The target is a gene transfer agent protein, or possibly one domain of it. Its binding site is a patch of helices and loops near the start of the chain, and the binder is a nanobody.

Target sequence: MSYSVAAALQAAIYQQIAGNVSVAALVGSDIFDAPPTGTPPATYVTLGPESVRDRSDKTGNGARHDLTVSVVSDAAGFQTAKEVAAAVNDALDQPLPALSRGVLISLTFLKARAKLTDSGALRRIDLSFRALVEDT

Starting nanobody: QWQLVESGGGLVQAGGSLRLSCTASGFTGIILKMGWYRQTAGNEREWVAFILANGGLAYADSVKGRFTISRDNAKNTVYLQMNSLKPEDTAVYYCAAIELDDRPRHHWGQGTPVTVSS

Here is the predicted structure of the unmutated complex.
């Protein structure tokens, strides 16, 4: 069971995104580990739900952590959200800081899904990633 | 026990300059970035400028070329040099920091008013 590694992984992912200059130039400090309450910023990044599977079918051993990073924007059209999503993806394509627990074997982009939410007022891009981690 | 203490606000004529400062103390986690938001009456706070732990800088489009953020690590202090001030820069300026401990925490100072008269 590697759920304590899940907290360490989330912290490392947040740090990587929040510390990236290209992301900061687009959204400043509007990066959250849960959807913001109240009136949200016009454009922001939030960490989404995570699922953990500690059984694998021989994909390199250890637990798989599937996680979402979401970009939300009220700008007309998807260009603003796509620029932020690209910067987030580029940030996560670089090595993450060492986890406080466990070892990150790989972090792989799986897919992006763009959709309209809030009756068409918001553009949302969900980026899906898979982390392979070893808890030793 | 953490503190963000800002200073340097005031009244200034359009075209003038001000320098804000913010000193951080008492944080136990990693400070990932430090900088400034501002807020006009009846509106949400908007980010202005940040300096990242790795030294990277970010500026809002409305202040690029006029504002400069810098850091004195020995004093744990961040400065905002505001040049070529315009009446629309009138706001309460809040020092802000993101601390990463077990989760990210957004911290705010008390705010320092800046008024730019025409």
């Amino acid at each position: 069971m590697s759920y304590s590694v899940a907290a360490a992984l989330q912290a490392a992912i947040y740090q990587q995104i929040a510390g990236n200059v290209s992301v900061a130039a687009l959204v400043g400090s509007d990066i959250f580990d849960a959807p913001p309450t109240g009136t949200p910023p016009a454009t922001y990044v939030t960490l989404g739900p995570e699922s953990v599977r500690d059984r694998s079918d021989k994909t390199g051993n250890g637990a798989r952590h599937d996680l979402t990073v979401s970009v939300v924007s009220d700008a007309a059209g998807f260009q603003t959200a796509k620029e932020v999503a690209a910067a987030v993806n580029d940030a996560l394509d670089q090595p993450l800081p060492a986890l406080s627990r466990g070892v990150l074997i790989s972090l792989t982009f799986l897919k992006a899904r763009a959709k309209l939410t809030d009756s068409g007022a918001l553009r949302r891009i969900d980026l899906s990633f898979r982390a392979l981690v070893e808890d030793t | 026990q953490w503190q963000l203490v800002e200073s340097g606000g005031g009244l200034v004529q359009a075209g003038g300059s001000l320098r804000l400062s913010c000193t951080a103390s008492g944080f136990t986690g990693i400070i990932l970035k430090m900088g400034w938001y501002r807020q006009t009456a009846g509106n949400e706070r908007e980010w202005v400028a940040f300096i990242l732990a790795n030294g990277g800088l970010a500026y809002a489009d409305s202040v690029k070329g006029r504002f400069t953020i810098s850091r004195d690590n020995a004093k744990n202090t961040v400065y905002l040099q505001m040049n070529s001030l315009k009446p629309e820069d009138t706001a309460v300026y809040y020092c802000a920091a993101i601390e990463l401990d077990d989760r990210p925490r957004h911290h705010w100072g008390q705010g320092t008013p800046v008024t730019v008269s025409s």

All structures and binding outcomes here are computed predictions, and none has been measured. Each mutant is made from the best design so far, called the parent, and compared with it. Residues belong to the nanobody unless marked as the target's, and numbering runs sequentially along each chain, not by an antibody scheme.

Q: Leu52 in CDR2 rests on target Gly19, Val21 and Ala24. In CDR3, Leu100 touches target Gln15, and Pro104 meets target Tyr14 and Asp33. What comes of mutating Leu52 to Phe, Leu100 to Ser and Pro104 to Trp?

A: The mutant is a far poorer predicted binder and cannot be reliably placed on the target. The bulky rings may crowd the interface, but no single mutation can be blamed.

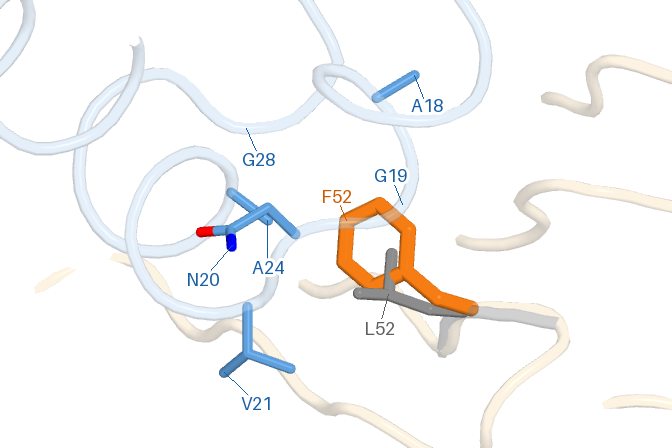
Leu52 to Phe is overlaid on the parent's pose, with the old side chain gray, the new one orange, and target residues including Gly19, Val21 and Ala24 blue. Only one of the repeated predictions is pictured each time, with dashes for its possible hydrogen bonds; the text counts only contacts that most of the models share.

Q: Leu32 in CDR1 lies against Tyr14 and Gln15 on a target helix. How does Leu32 to Val fare?

A: The modelled interface deteriorates sharply, leaving no dependable pose. Valine is also hydrophobic, but may be too short to reach the helix.

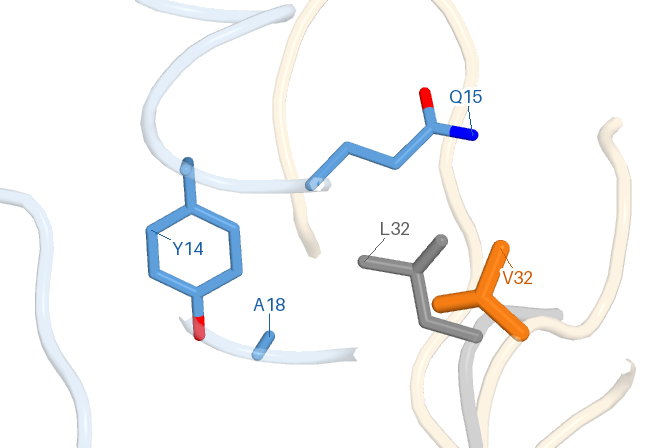
Leu32 to Val is overlaid beside target Tyr14, Gln15 and Ala18.

Q: Phe50 in CDR2 presses on Ser29 in a target loop. What does Phe50 to Glu do?

A: It is strongly disfavored by the calculation, and the nanobody's position becomes uncertain. Burying a charge where a ring sat is probably costly.

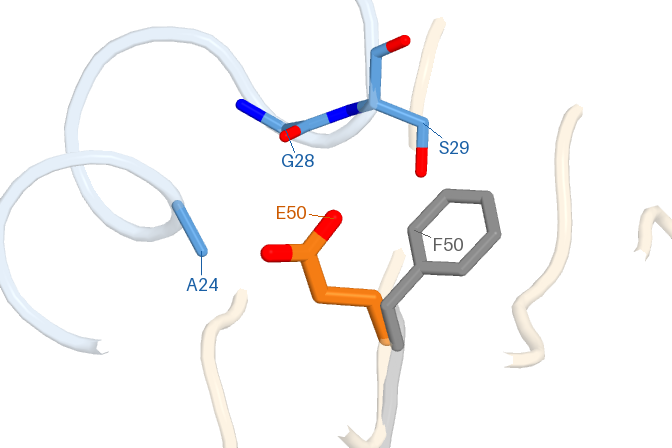
Phe50 to Glu is overlaid near target Ala24, Gly28 and Ser29.

Q: What about Leu52 to Val, at the contact with target Gly19, Val21 and Ala24?

A: This is expected to hurt badly, and no clear binding mode emerges. A shorter side chain may fail to span that patch.

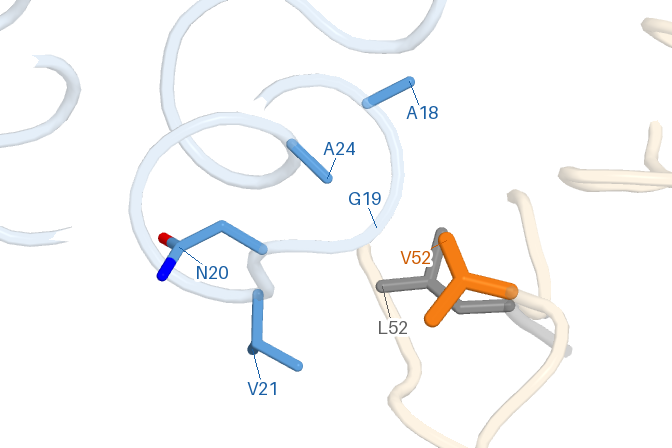
Leu52 to Val is superimposed near target Gly19, Val21 and Ala24.

Q: Arg103 in CDR3 forms a salt bridge with target Asp33. What follows from Arg103 to His?

A: The modelled interaction gets much weaker, with no trustworthy pose. Histidine is shorter and mostly uncharged, but this mutant cannot show whether the lost charge or something particular to histidine is responsible.

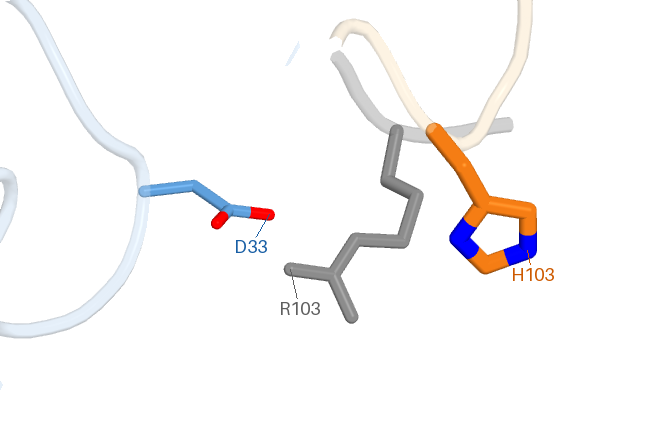
Arg103 to His is overlaid beside target Asp33.

Q: Ala58 in CDR2 touches Ala24 on a target helix. What is the effect of Ala58 to Val?

A: The modelled interface improves, and this mutant becomes the parent. Valine reaches target Val21 and Ala25 as well as Ala24. The added hydrophobic contact seems to outweigh the losses at target Gly19, where Leu52 no longer packs and Asn54 gives up a hydrogen bond to the backbone.

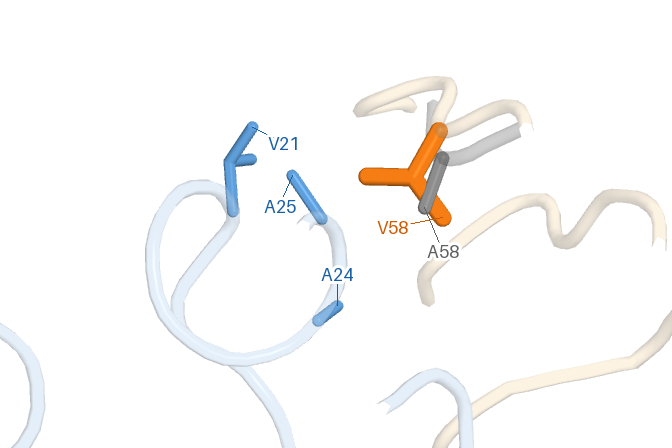
Ala58 to Val is shown with target Val21, Ala24 and Ala25.

Q: In CDR3, Ile98 contacts target Tyr14 and Ser29, and Leu100 contacts target Gln15. His106 leans on target Phe32 and hydrogen-bonds to the backbone of target Ile31. How do Ile98 to Thr, Leu100 to Ser and His106 to Leu fare together?

A: They give a much poorer predicted binder that lacks a settled pose. Shrinking hydrophobic side chains and removing a hydrogen-bonding ring could both contribute.

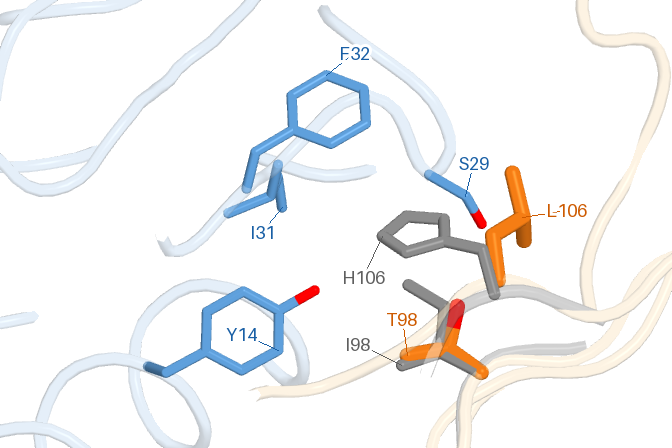
His106 to Leu and Ile98 to Thr are overlaid near target Tyr14, Ser29, Ile31 and Phe32.

Q: Back at the ring that meets target Ser29, what does Phe50 to Val do?

A: The calculation heavily disfavors it and finds no reliable placement. Valine adds no charge, which suggests that the ring's size or shape matters.

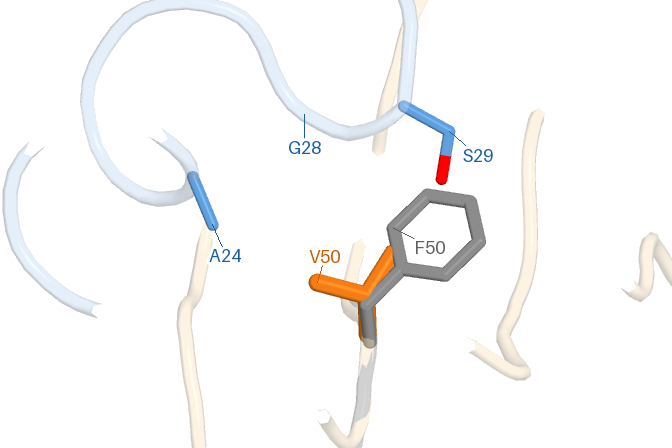
Phe50 to Val is superimposed near target Ala24, Gly28 and Ser29.

Q: And Phe50 to Ser, which offers target Ser29 a hydroxyl in place of the ring?

A: Predicted binding is again far poorer, and the pose is unresolved. With charged, small hydrophobic and small polar replacements all faring badly, phenylalanine's broad surface is probably what counts.

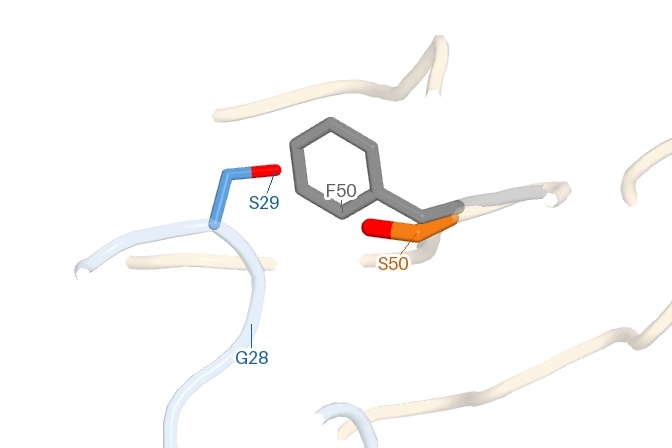
Phe50 to Ser is overlaid beside target Gly28 and Ser29.

Q: Lys33 in CDR1 hydrogen-bonds to the backbone of target Ala18 and Gly28 and lies against target Ala18 and Ser29. In CDR2, Leu57 grazes target Val21, while Val58 covers target Val21, Ala24 and Ala25. What happens with Lys33 to Gln, Leu57 to Ile and Val58 to Ala?

A: This is a far better predicted binder and the new parent, with position 58 back to alanine. Gln33 keeps the bond to target Ala18 and exchanges the one to target Gly28 for one to Ser29. Ile57 still only grazes target Val21, Ala58 touches just target Ala24, and Leu52 and Asn54 regain target Gly19. A neutral amide may be easier to bury than lysine's charge, though the mutations are not tested separately.

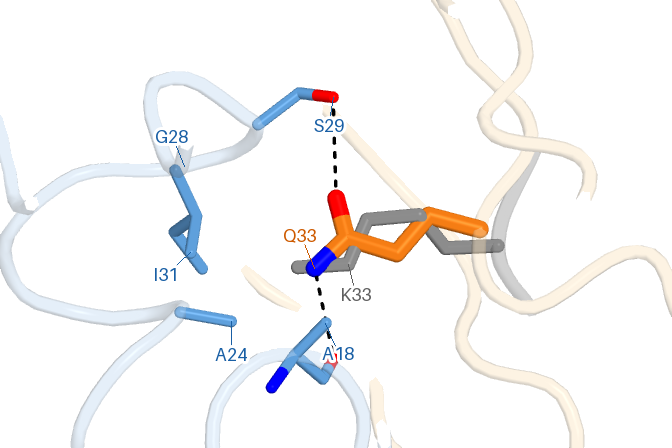
Lys33 to Gln is shown among target Ala18, Gly28 and Ser29.

Q: Gly56 in CDR2 makes only glancing contact with target Val21. What comes of Gly56 to Tyr?

A: The modelled interface deteriorates greatly. Tyrosine settles on target Val21, but Leu52 loses that contact, Asn54 loses its bond to target Gly19, and Ala58 leaves target Ala24. Despite some gains elsewhere, the ring appears to displace its CDR2 neighbors.

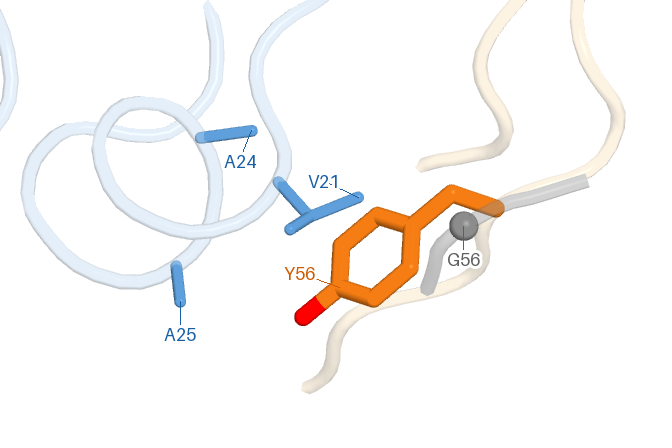
Gly56 to Tyr is shown with target Val21, Ala24 and Ala25.

Q: How does Leu32 to Asp fare, where leucine sits against target Tyr14 and Gln15?

A: It is expected to hurt a great deal. Asp32 makes no lasting target contact, Ile98 comes off target Tyr14, and framework Glu44 ends up near the like charge of target Asp74. Together with the valine result, this suggests a need for both length and hydrophobicity.

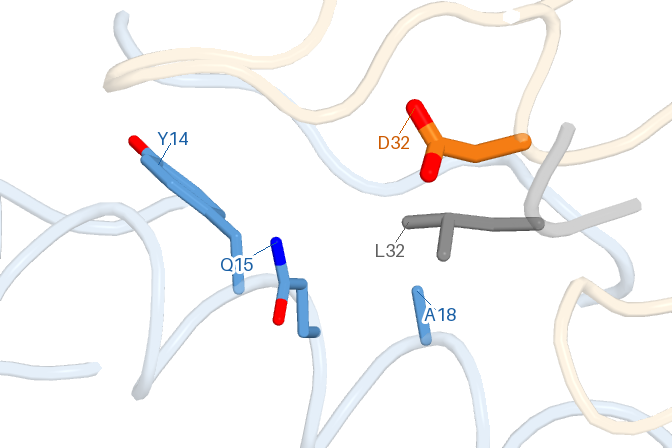
Leu32 to Asp appears with target Tyr14, Gln15 and Ala18.

Q: Gln33 hydrogen-bonds to target Ser29 and the backbone of target Ala18. What does Gln33 to Leu change?

A: Predicted binding is about the same, so the parent stays. Leucine touches target Ser29 but makes neither bond. Framework Tyr37 now hydrogen-bonds to that serine and Phe50 reaches target Gly28, which may compensate.

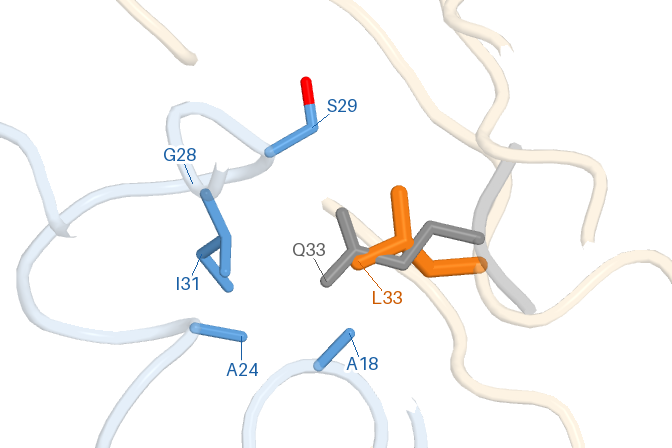
Gln33 to Leu is shown among target Ala18, Gly28 and Ser29.

Q: What about Arg103 to Tyr, at the salt bridge with target Asp33?

A: The modelled interaction is essentially unchanged, and the parent keeps arginine. Tyrosine scarcely reaches target Asp33, while Leu100 gains contact with target Ala11. The salt bridge therefore seems dispensable in this parent, and the contacts do not explain histidine's poor showing in the starting design.

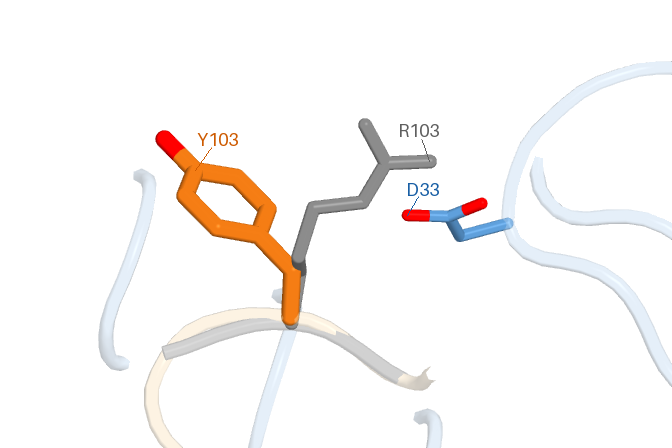
Arg103 to Tyr appears beside target Asp33.

Q: Gln33 to Asn shortens the side chain that bonds to target Ala18 and Ser29. What is the result?

A: The modelled interaction gets stronger, making this the parent. Asn33 keeps only the hydrogen bond to target Ser29, and Ile98 loses touch with that serine. The shorter amide may fit more easily, but the contacts alone do not account for the gain.

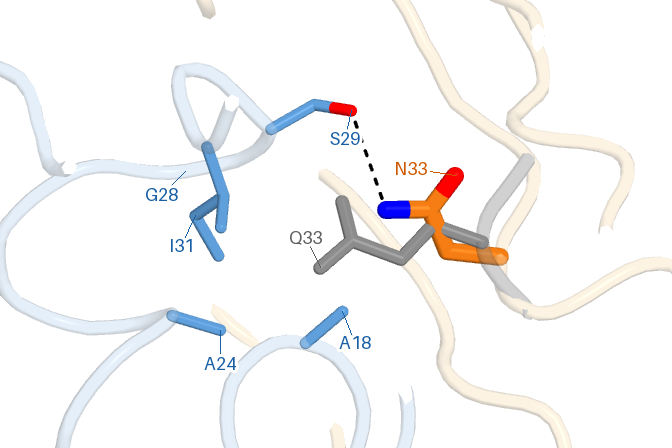
Gln33 to Asn is shown among target Ala18, Gly28 and Ser29.

Q: Asn33 bonds to target Ser29, whereas Ala53 in CDR2 and Asp101 in CDR3 have no consistent target contact. What follows from Asn33 to Leu, Ala53 to Ser and Asp101 to Ser?

A: The combination is strongly disfavored by the calculation. Leu33 rests on target Ser29 while Tyr37 takes over hydrogen bonding to it, and neither new serine engages the target. Since leucine only matched glutamine, losing asparagine probably explains part of the drop. The serines may add to it by altering their loops.

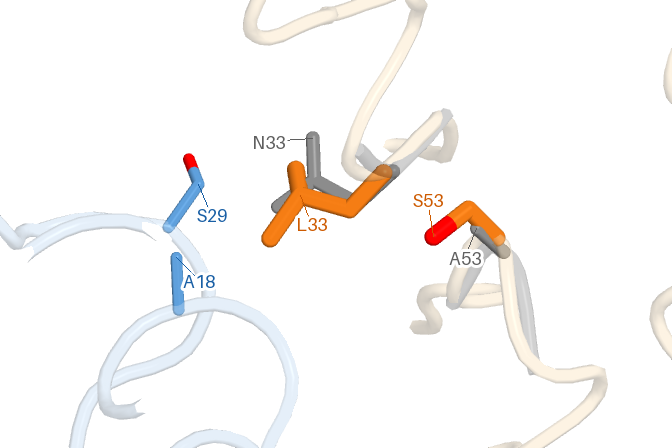
Asn33 to Leu and Ala53 to Ser appear with target Ala18 and Ser29.

Q: Pro104 nestles against target Tyr14 and Asp33. How does Pro104 to Asn fare?

A: It is a poorer predicted binder. Asn104 has no stable target contact, and although some contacts form elsewhere, Arg103 loses its salt bridge and His106 its bond to target Ile31. Proline's rigid ring probably both packs and holds CDR3 in shape.

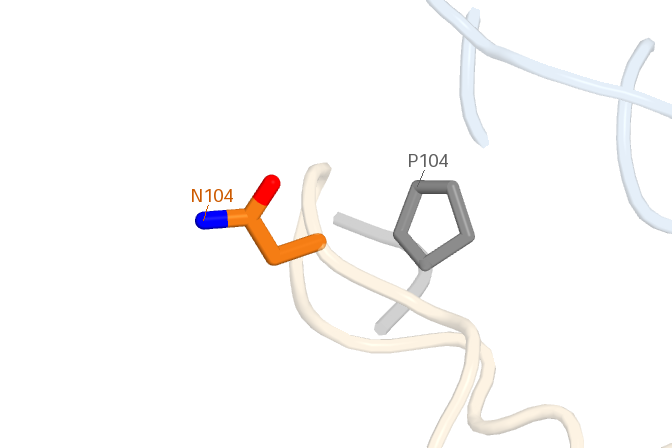
Pro104 to Asn is shown with the parent laid onto the mutant's pose and no target residue near enough to draw.

Q: Leu52 lies across target Gly19, Val21 and Ala24. What does Leu52 to Phe do on its own?

A: It is expected to hurt, so leucine stays. The ring keeps target Ala24 and picks up Ala18, but leaves Gly19 and Val21. As valine is also disfavored, this patch seems to suit leucine's size and shape.

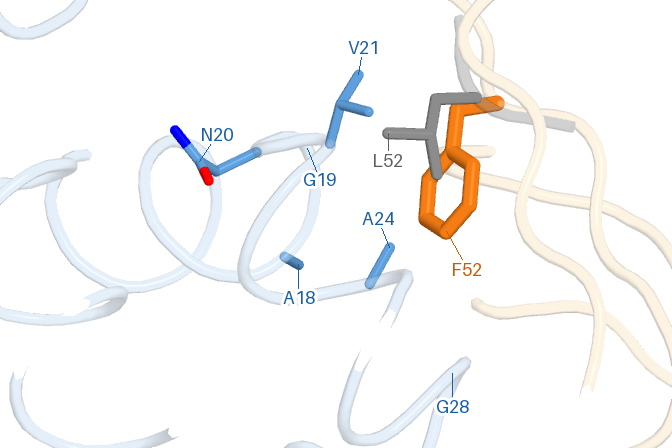
Leu52 to Phe is shown with target Ala18, Gly19, Val21 and Ala24.

The best design overall carries Lys33 to Asn and Leu57 to Ile. It is a far better predicted binder than the start, and its interface is modelled with confidence.

Final nanobody: QWQLVESGGGLVQAGGSLRLSCTASGFTGIILNMGWYRQTAGNEREWVAFILANGGIAYADSVKGRFTISRDNAKNTVYLQMNSLKPEDTAVYYCAAIELDDRPRHHWGQGTPVTVSS

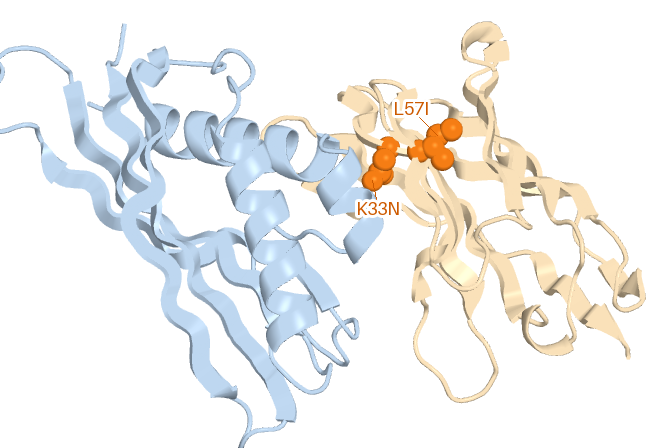
The whole final complex shows the target in pale blue and the nanobody in pale orange, with the changed side chains, Asn33 and Ile57, as orange spheres.

Against this target, the predictions favor closely fitted hydrophobic side chains: Leu32 on target Tyr14 and Gln15, Phe50 on target Ser29, Leu52 across target Gly19, Val21 and Ala24, and Pro104 by target Tyr14 and Asp33. At position 33 they favor a short neutral amide that hydrogen-bonds to target Ser29. Position 103 accepts arginine or tyrosine, and position 58 alanine or valine. Ile98, Leu100 and His106 also contact the target but are only mutated in groups, while Asn54 and the framework contacts Tyr37, Glu44 and Trp47 go untested.

The calculations argue against shortening or charging Leu32, removing the ring of Phe50, making Leu52 smaller or larger, putting a bulky ring at Gly56 or histidine at 103, and giving up the proline at 104.